A tryptophan, the largest of the amino acids, stood on a β-strand at the binding site of the target, a stress-response A/B barrel domain-containing protein. The binder was a nanobody (VHH). All structures and outcomes described here came from computation, not from measurement.

Target sequence: MAVIMRLVQQFEHSKREEFIALEKQFAALEHRGILPRGERLIPISSRDPGNTLIWQASFKDLCAAQAALKLFETNPEHTELAHKQKHFFKDAWIEFYEVLEC

Starting nanobody: QVQLQESGGGLVQAGGSLRLSCAASGFLFIGSRIGWYRQAPGKEREFVAAINFIFFTKYADSVKGRFTISRDNAKNTVYLQMNSLKPEDTAVYYCAAKASDSSGGYKYWGQGTQVTVSS

This is the structural model for those sequences.
Amino acid sequence: MAVIMRLVQQFEHSKREEFIALEKQFAALEHRGILPRGERLIPISSRDPGNTLIWQASFKDLCAAQAALKLFETNPEHTELAHKQKHFFKDAWIEFYEVLEC
Amino acid sequence: QVQLQESGGGLVQAGGSLRLSCAASGFLFIGSRIGWYRQAPGKEREFVAAINFIFFTKYADSVKGRFTISRDNAKNTVYLQMNSLKPEDTAVYYCAAKASDSSGGYKYWGQGTQVTVSS
């Protein structure tokens, strides 16, 4: 079953520019094939406040999604950027969805 | 099924240290938010500390600088290092997990571990 993983990230309002600048560096790693490629979403009309950035990606199954999380924890280029970015978070969490086929 | 098991509580003199452990099973640990709460007799349960999948931590003001939360994903375990303990830290300490961190997600609680700090 295909799985959608969503990293819901709330940044400090005053740190929007710094947060997004780091997200562009994460995206460069994705484009180089170092990290799984995902979409970055900013709210237009949602329950999420405007200081939210969602990263989401599709995986073939839950095992593949868990492997991506492990890669985020262990890859040194990701870890370096994550250490810089952590100072800009207000909150963050993860959601998993199973894709329902109709 | 989801299980959370606290350990490491006990009796300690003021100024002492304890390390609590919360072993988790039956849910997606690495993607979860795990926290510690405490409840003294006759008082409401209060937040102590939490840690999420990106190692973002939050602490209650009353424990900042004295308590440290950490996680070991290989062991599916979250730790609470409690230093410079005070008699007012005496409480039953509960581990809690949100297996889905979405609004309205289910919450799981351990059975609690007693911490008693003598003056």

That tryptophan, W93, belonged to a target strand running from K90 to F96. The site also took in L7 on another strand, F89 in a loop, and helical residues including Q66, L69, E73 and K86. The nanobody met it with all three binding loops, chiefly CDR2. Every mutation was made in the binder, and each mutant was built on and compared with the running best, initially the starting design.

The first mutant was I30→S/K58→R. In CDR1, I30 had packed against target L69, while K58 in CDR2 had formed a salt bridge with target D91. Predicted binding was reduced, and no reliable pose emerged. Since arginine kept the positive charge, the loss of a hydrophobic partner for L69 seemed the likelier cause.

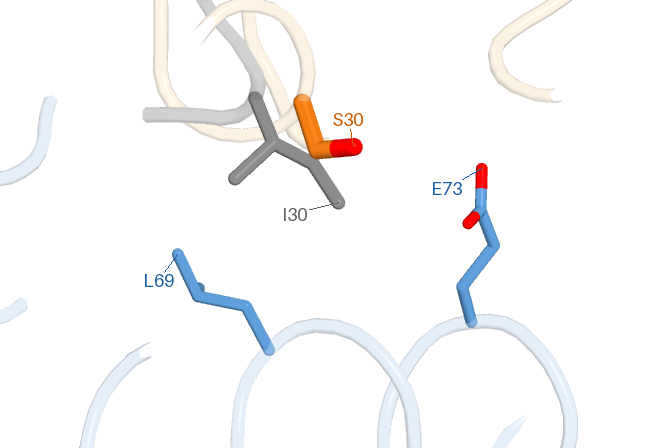
The binder's I30→S is shown near target L69 and E73, with the old side chain in gray, the new one in orange and target residues in blue. Here and below, any dashes link polar atoms that lie close in one sampled model; a bond that most other predictions lack is treated as absent in the text.

D101→Y/S102→H changed CDR3, where D101 had rested on target W93 and S102 had lacked a steady partner. Predicted binding was essentially unchanged, so the starting design stayed. The pose was too uncertain to say whether either new ring reached the tryptophan.

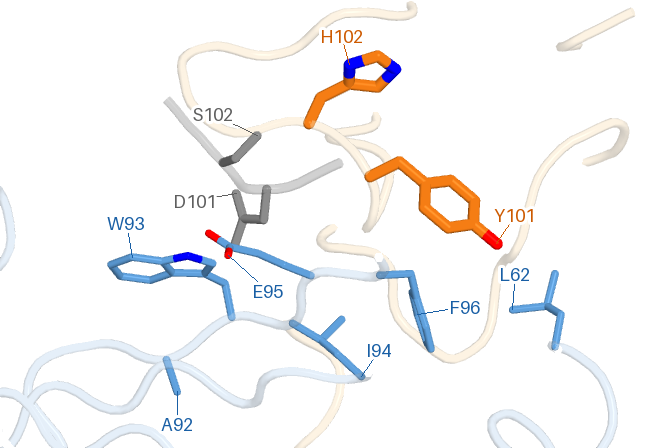
D101→Y/S102→H is laid onto the earlier design's pose, near target W93, I94, E95 and F96.

L28→T/I30→S paired a CDR1 leucine that had no lasting target contact with the isoleucine on target L69. This mutant ranked worse and could not be placed with confidence. Both losses so far shared serine at position 30, which suggested that a small polar group was a poor match for the target's leucine.

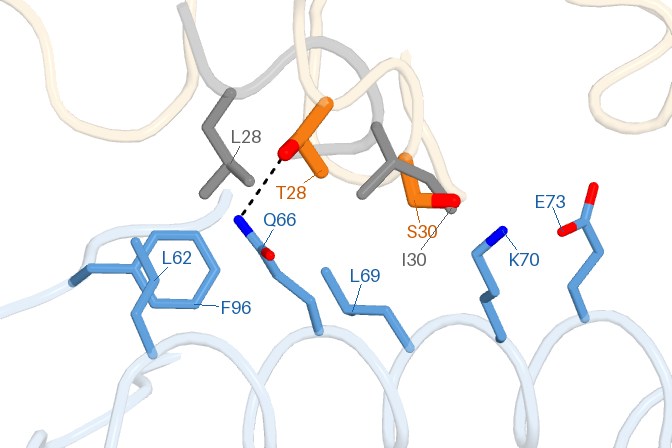
L28→T/I30→S is shown beside target Q66, L69, E73 and F96.

S102→F put an aromatic ring at a CDR3 position that had made no consistent contact. The ranking hardly moved, and the mutation was not kept. F102 lay against target W93 and E95, and binder I54 gained a contact with target I94, so added contact did not by itself bring a predicted gain.

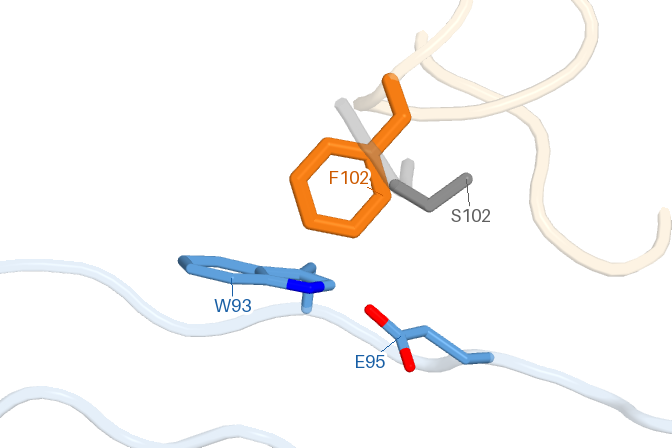
S102→F appears with target W93 and E95.

N52→S/F53→L altered CDR2, where N52 had hydrogen-bonded to the backbone of target A92 and F53 had covered target L7, W93 and I94. Predicted binding stayed about level, leaving the running best in place. Serine preserved the backbone bond, whereas leucine reached only I94. Binder F55 picked up target A82, and binder D101 left W93. Keeping both a hydrogen bond and a hydrophobic side chain may have made the pair tolerable.

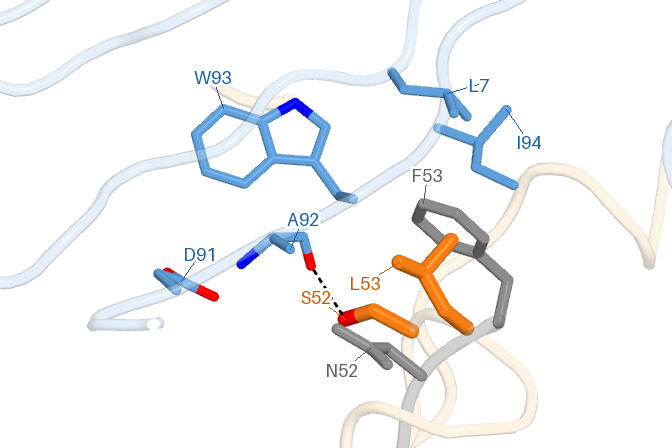
N52→S/F53→L is shown against target L7, A92, W93 and I94.

In R33→K/F56→W, the CDR1 arginine had made a salt bridge to target D91 and a hydrogen bond to the A92 backbone, and the CDR2 phenylalanine had lain over target F89, K90 and D91. The mutant ranked about the same and was set aside. Its pose was unresolved, though conserving charge and aromatic character plausibly limited the effect.

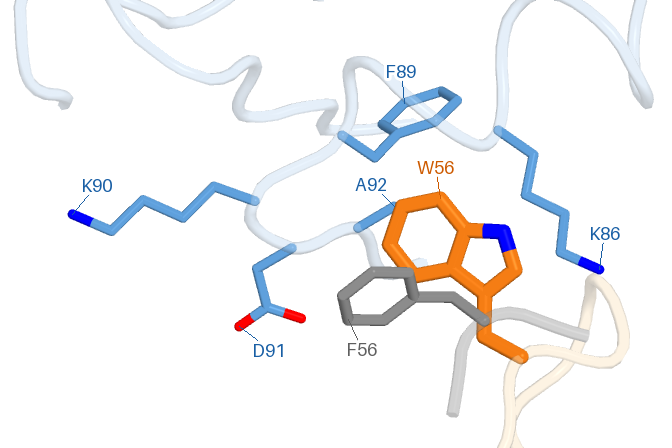
F56→W is drawn near target K86, F89, K90 and D91.

F53→Y/S103→E added a hydroxyl to the ring on target L7, W93 and I94, and a charge to a CDR3 position without a steady contact. There was no clear predicted gain or loss, and neither mutation was retained. Y53 touched target L69 and I94, binder I54 also reached I94, and E103 found no partner. Tyrosine appeared to be an acceptable substitute for phenylalanine.

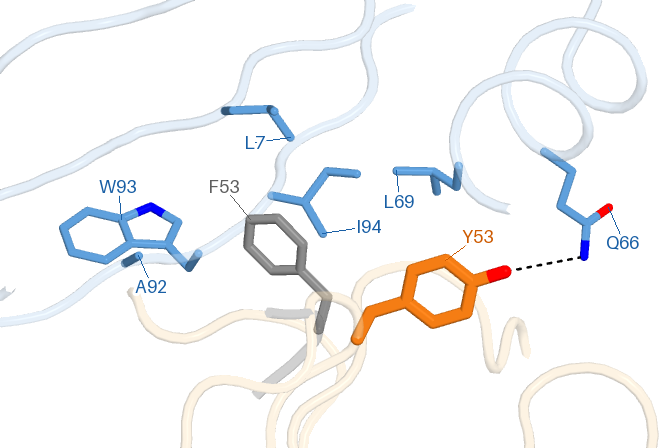
F53→Y is shown among target L7, L69, W93 and I94.

L28→T/F56→M replaced the unengaged CDR1 leucine and the ring over target F89, K90 and D91. Predicted binding improved, and this became the running best. M56 kept the same neighbors and T28 still had no steady contact. Binder F53 gained target A92, while the salt bridge from binder K58 to D91 disappeared. Flexible methionine may have fitted this surface better than a rigid ring, but the two mutations were not separated.

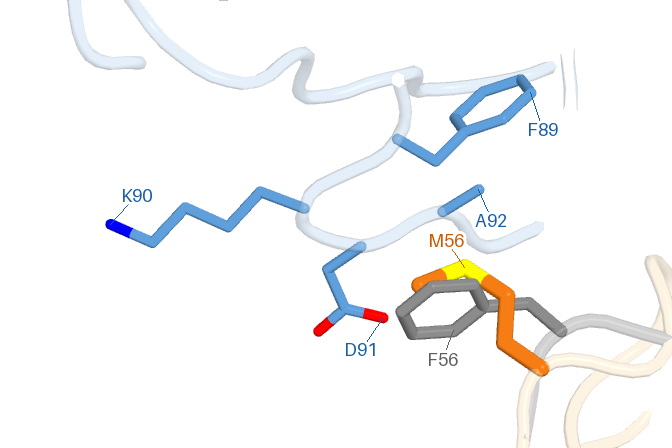
F56→M is seen beside target F89, K90, D91 and A92.

I54→V removed a single carbon from a CDR2 side chain that had nestled against target F89 and A92. Predicted binding was weaker. No dependable pose was available, but a penalty for so modest a change suggested that isoleucine's full length was needed to fill the space.

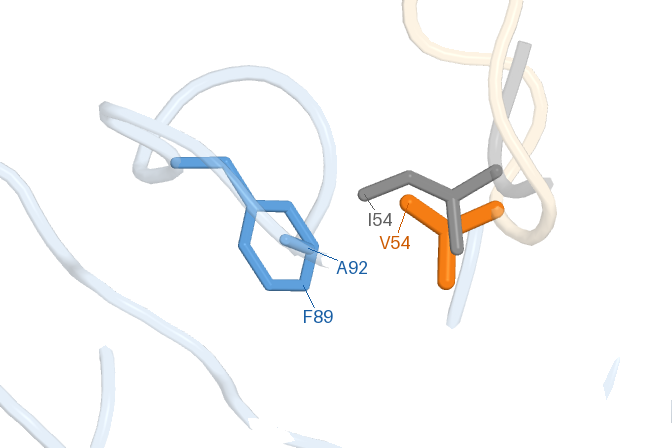
I54→V is shown with target F89 and A92.

I30→F/M56→G enlarged the residue on target L69 and removed the side chain over target F89, K90 and D91. The pair was predicted to destabilize the complex, and its geometry remained uncertain. Crowding at position 30, lost packing at 56, or both could have been responsible.

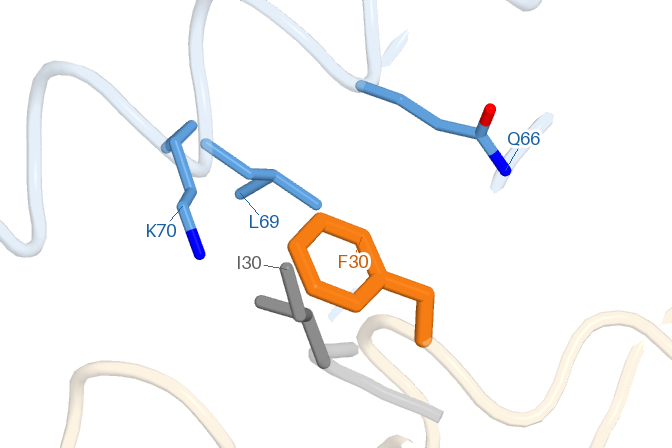
I30→F is drawn beside target Q66, L69 and K70.

G31→A added a methyl group in CDR1, where glycine had only grazed target L69 and I94. The mutant ranked better and was carried forward. A31 packed against target I94 and F96, and binder T28 now hydrogen-bonded to target Q66. The methyl probably filled a small hydrophobic gap, and it may also have steadied the loop.

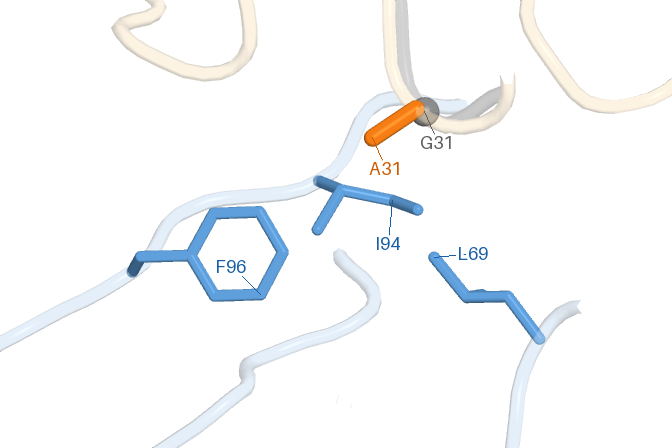
G31→A appears with target L69, I94 and F96.

I30→T/F53→H made two residues more polar: the isoleucine on target L69 and the phenylalanine on target L7, A92, W93 and I94. The result was a predicted loss. T30 merely brushed target L69 and E73, and H53 held the strand but no longer reached L7. Thinner hydrophobic packing at either position could have explained it.

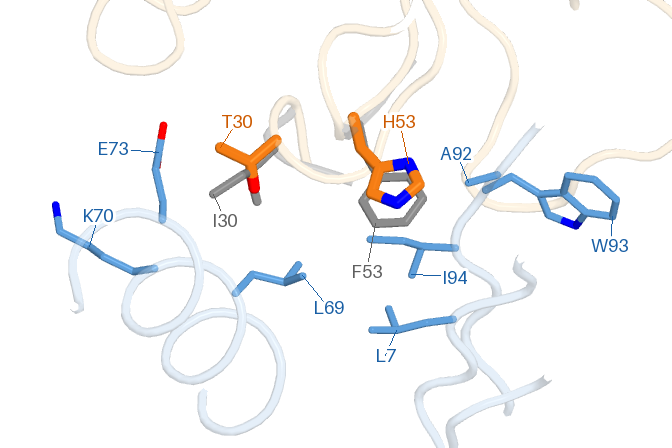
I30→T/F53→H is shown with target L7, L69, E73, W93 and I94.

F53→Y/F55→R changed two CDR2 rings, the first spanning target L7 and A92 through I94, the second by then only skimming target E73. Predicted binding was stronger, and both mutations were kept. Y53 retained the old contacts, while R55 formed a salt bridge with E73 and a backbone hydrogen bond to target K86. Tyrosine had been part of a neutral mutant earlier, so giving the glutamate a positive partner was the more plausible explanation, although F55→R was never tried alone.

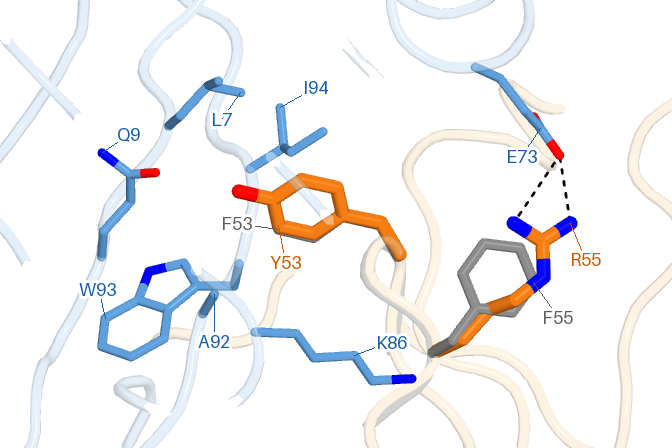
F53→Y/F55→R is drawn near target L7, E73, K86 and W93.

M56→L/S100→G exchanged the methionine over target F89, K90 and D91 and a CDR3 serine with no stable contact. The pair was predicted to stabilize the complex and entered the running best. L56 lightly touched the same residues and target K86, G100 grazed target W93, and binder S102 gained side-chain and backbone hydrogen bonds to D91. Glycine may have let CDR3 bend toward the strand, though leucine's share was unknown.

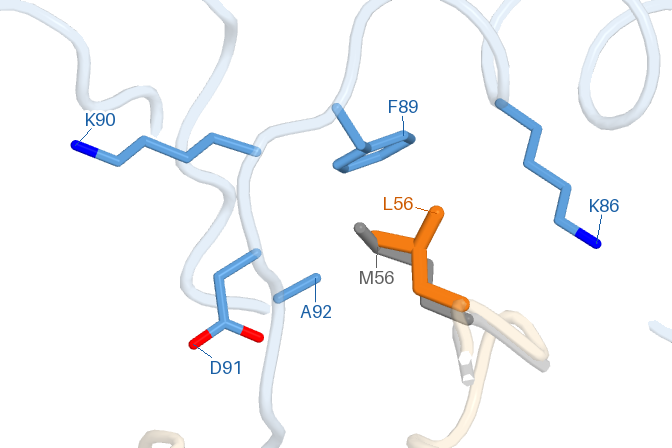
M56→L is shown beside target K86, F89, K90 and D91.

I34→L/S102→P involved a CDR1 residue without a steady target contact and the serine that had just bonded to target D91. A predicted gain made this the running best. P102 settled on target W93, and L34 remained unengaged. The serine's bonds were gone, as were binder R33's bond to target A92 and binder D101's packing on W93. The contacts alone did not explain the gain; proline may have stiffened CDR3, or leucine may have adjusted the nanobody's own packing.

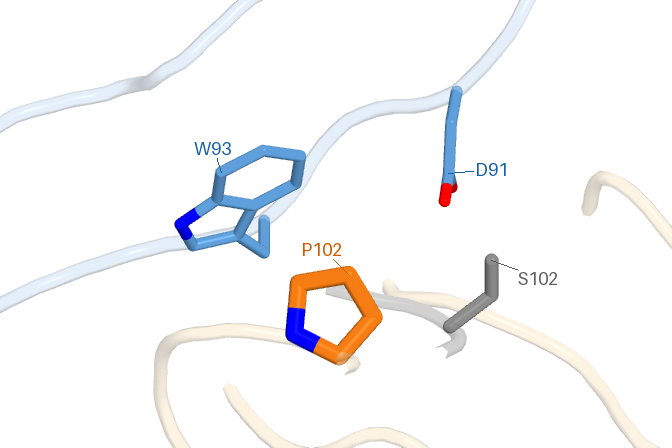
S102→P appears with target D91 and W93.

N52→V replaced an amide that by then hydrogen-bonded to both target D91 and the A92 backbone. Predicted binding was sharply reduced. V52 made only glancing contact with either. Binder L56 packed onto D91, but binder T28 lost target Q66 and binder R55 lost its bond to target K86. Serine had kept the A92 bond and been tolerated, so valine's lack of a hydrogen-bonding side chain was the likely cause.

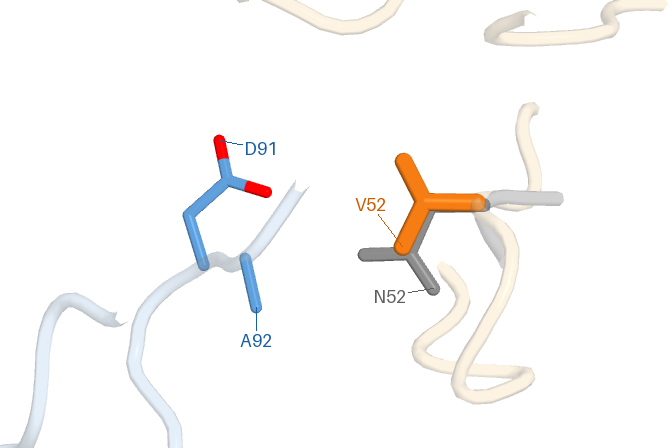
N52→V is shown next to target D91 and A92.

Y53→Q/I54→N put amides in place of the ring on target L7, A92, W93 and I94 and the isoleucine on target F89 and A92. The mutant ranked far worse and yielded no trustworthy pose. Together the mutations probably stripped CDR2 of its main hydrophobic patch.

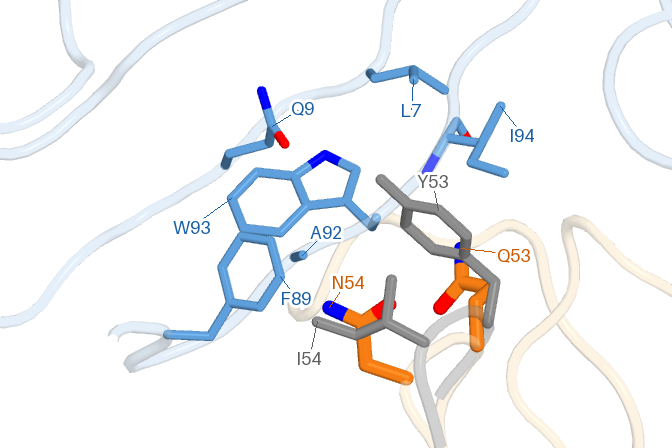
Y53→Q/I54→N is drawn among target L7, F89, A92, W93 and I94.

R33→I/D101→F removed two charges: R33 had been salt-bridged to target D91, and D101 had lightly contacted target W93 and E95. A large predicted loss followed. Neither new residue engaged the target steadily, and binder N52 lost its bond to D91. Earlier mutants had tolerated lysine at 33 and a ring at 101, which pointed toward the missing positive charge without proving it.

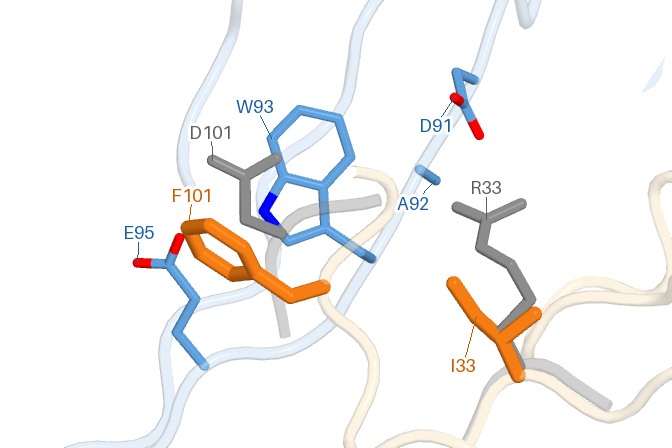
R33→I/D101→F is shown with target D91, A92, W93 and E95.

I30→N/Y53→L changed the partner of target L69 and the tyrosine across target L7, A92, W93 and I94. Predicted binding was much weaker. N30 scarcely reached L69, and L53 held only I94. Contacts shifted across CDR1: T28 traded its earlier hold on target Q66 for a backbone hydrogen bond, F29 met target F96, and A31 left I94. Because leucine at 53 had once been tolerated, asparagine at 30 was the stronger suspect, although the surrounding design had since changed.

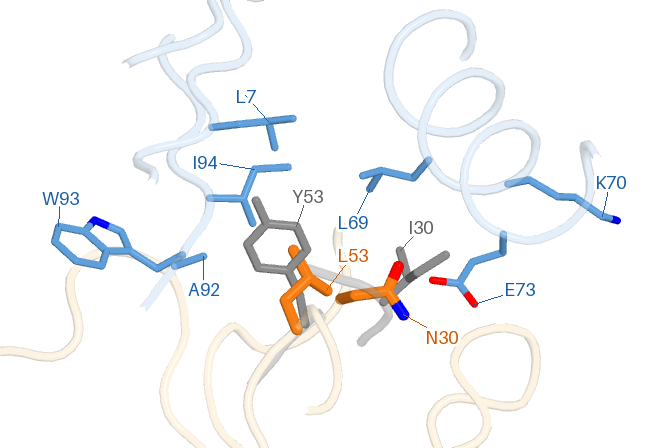
I30→N/Y53→L is seen near target L7, L69, W93 and I94.

The best design overall was the one produced by I34→L/S102→P. It carried L28→T/G31→A/I34→L/F53→Y/F55→R/F56→L/S100→G/S102→P, ranked far better than the start, and had a confidently predicted interface.

Final nanobody: QVQLQESGGGLVQAGGSLRLSCAASGFTFIASRLGWYRQAPGKEREFVAAINYIRLTKYADSVKGRFTISRDNAKNTVYLQMNSLKPEDTAVYYCAAKAGDPSGGYKYWGQGTQVTVSS

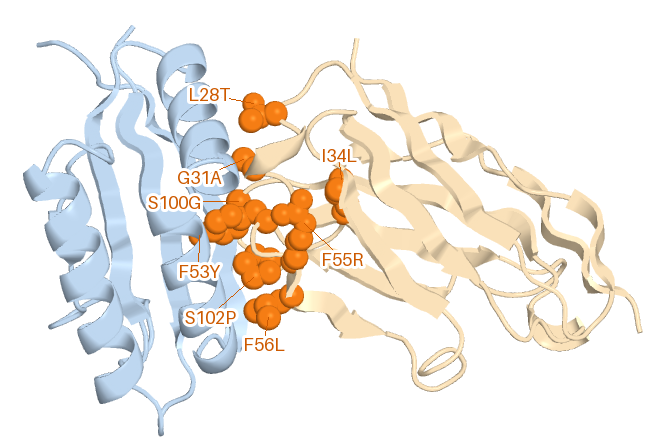
The whole final complex is shown with the target in pale blue, the binder in pale orange and the side chains that differ from the start as orange spheres.

Taken together, the predictions favored a binder that combined polar anchors with close hydrophobic packing along the target strand. The anchors were a positive side chain at binder position 33, facing target D91, and a small hydrogen-bonding one at 52, facing the A92 backbone. The packing came from isoleucine at 30 on target L69, alanine at 31 on I94 and F96, tyrosine or phenylalanine at 53 across L7 and W93, and isoleucine at 54 against F89 and A92.

Around that core, the favored design offered R55 and framework N73 to target E73, T28 to target Q66, and a medium-sized hydrophobic residue at 56 to target F89. In CDR3, G100 made a backbone-to-backbone hydrogen bond with target I94, and P102 lay on W93. The mutations among these arrived in pairs, so their individual worth was less certain.

The predictions argued against valine at 52 or 54. With less certainty, since the evidence came from double mutants, they also disfavored polar or aromatic replacements at 30, polar replacements for the hydrophobic pair at 53 and 54, glycine at 56, and loss of the charge at 33. Extra aromatic rings in CDR3, near the target's tryptophan, brought no predicted benefit.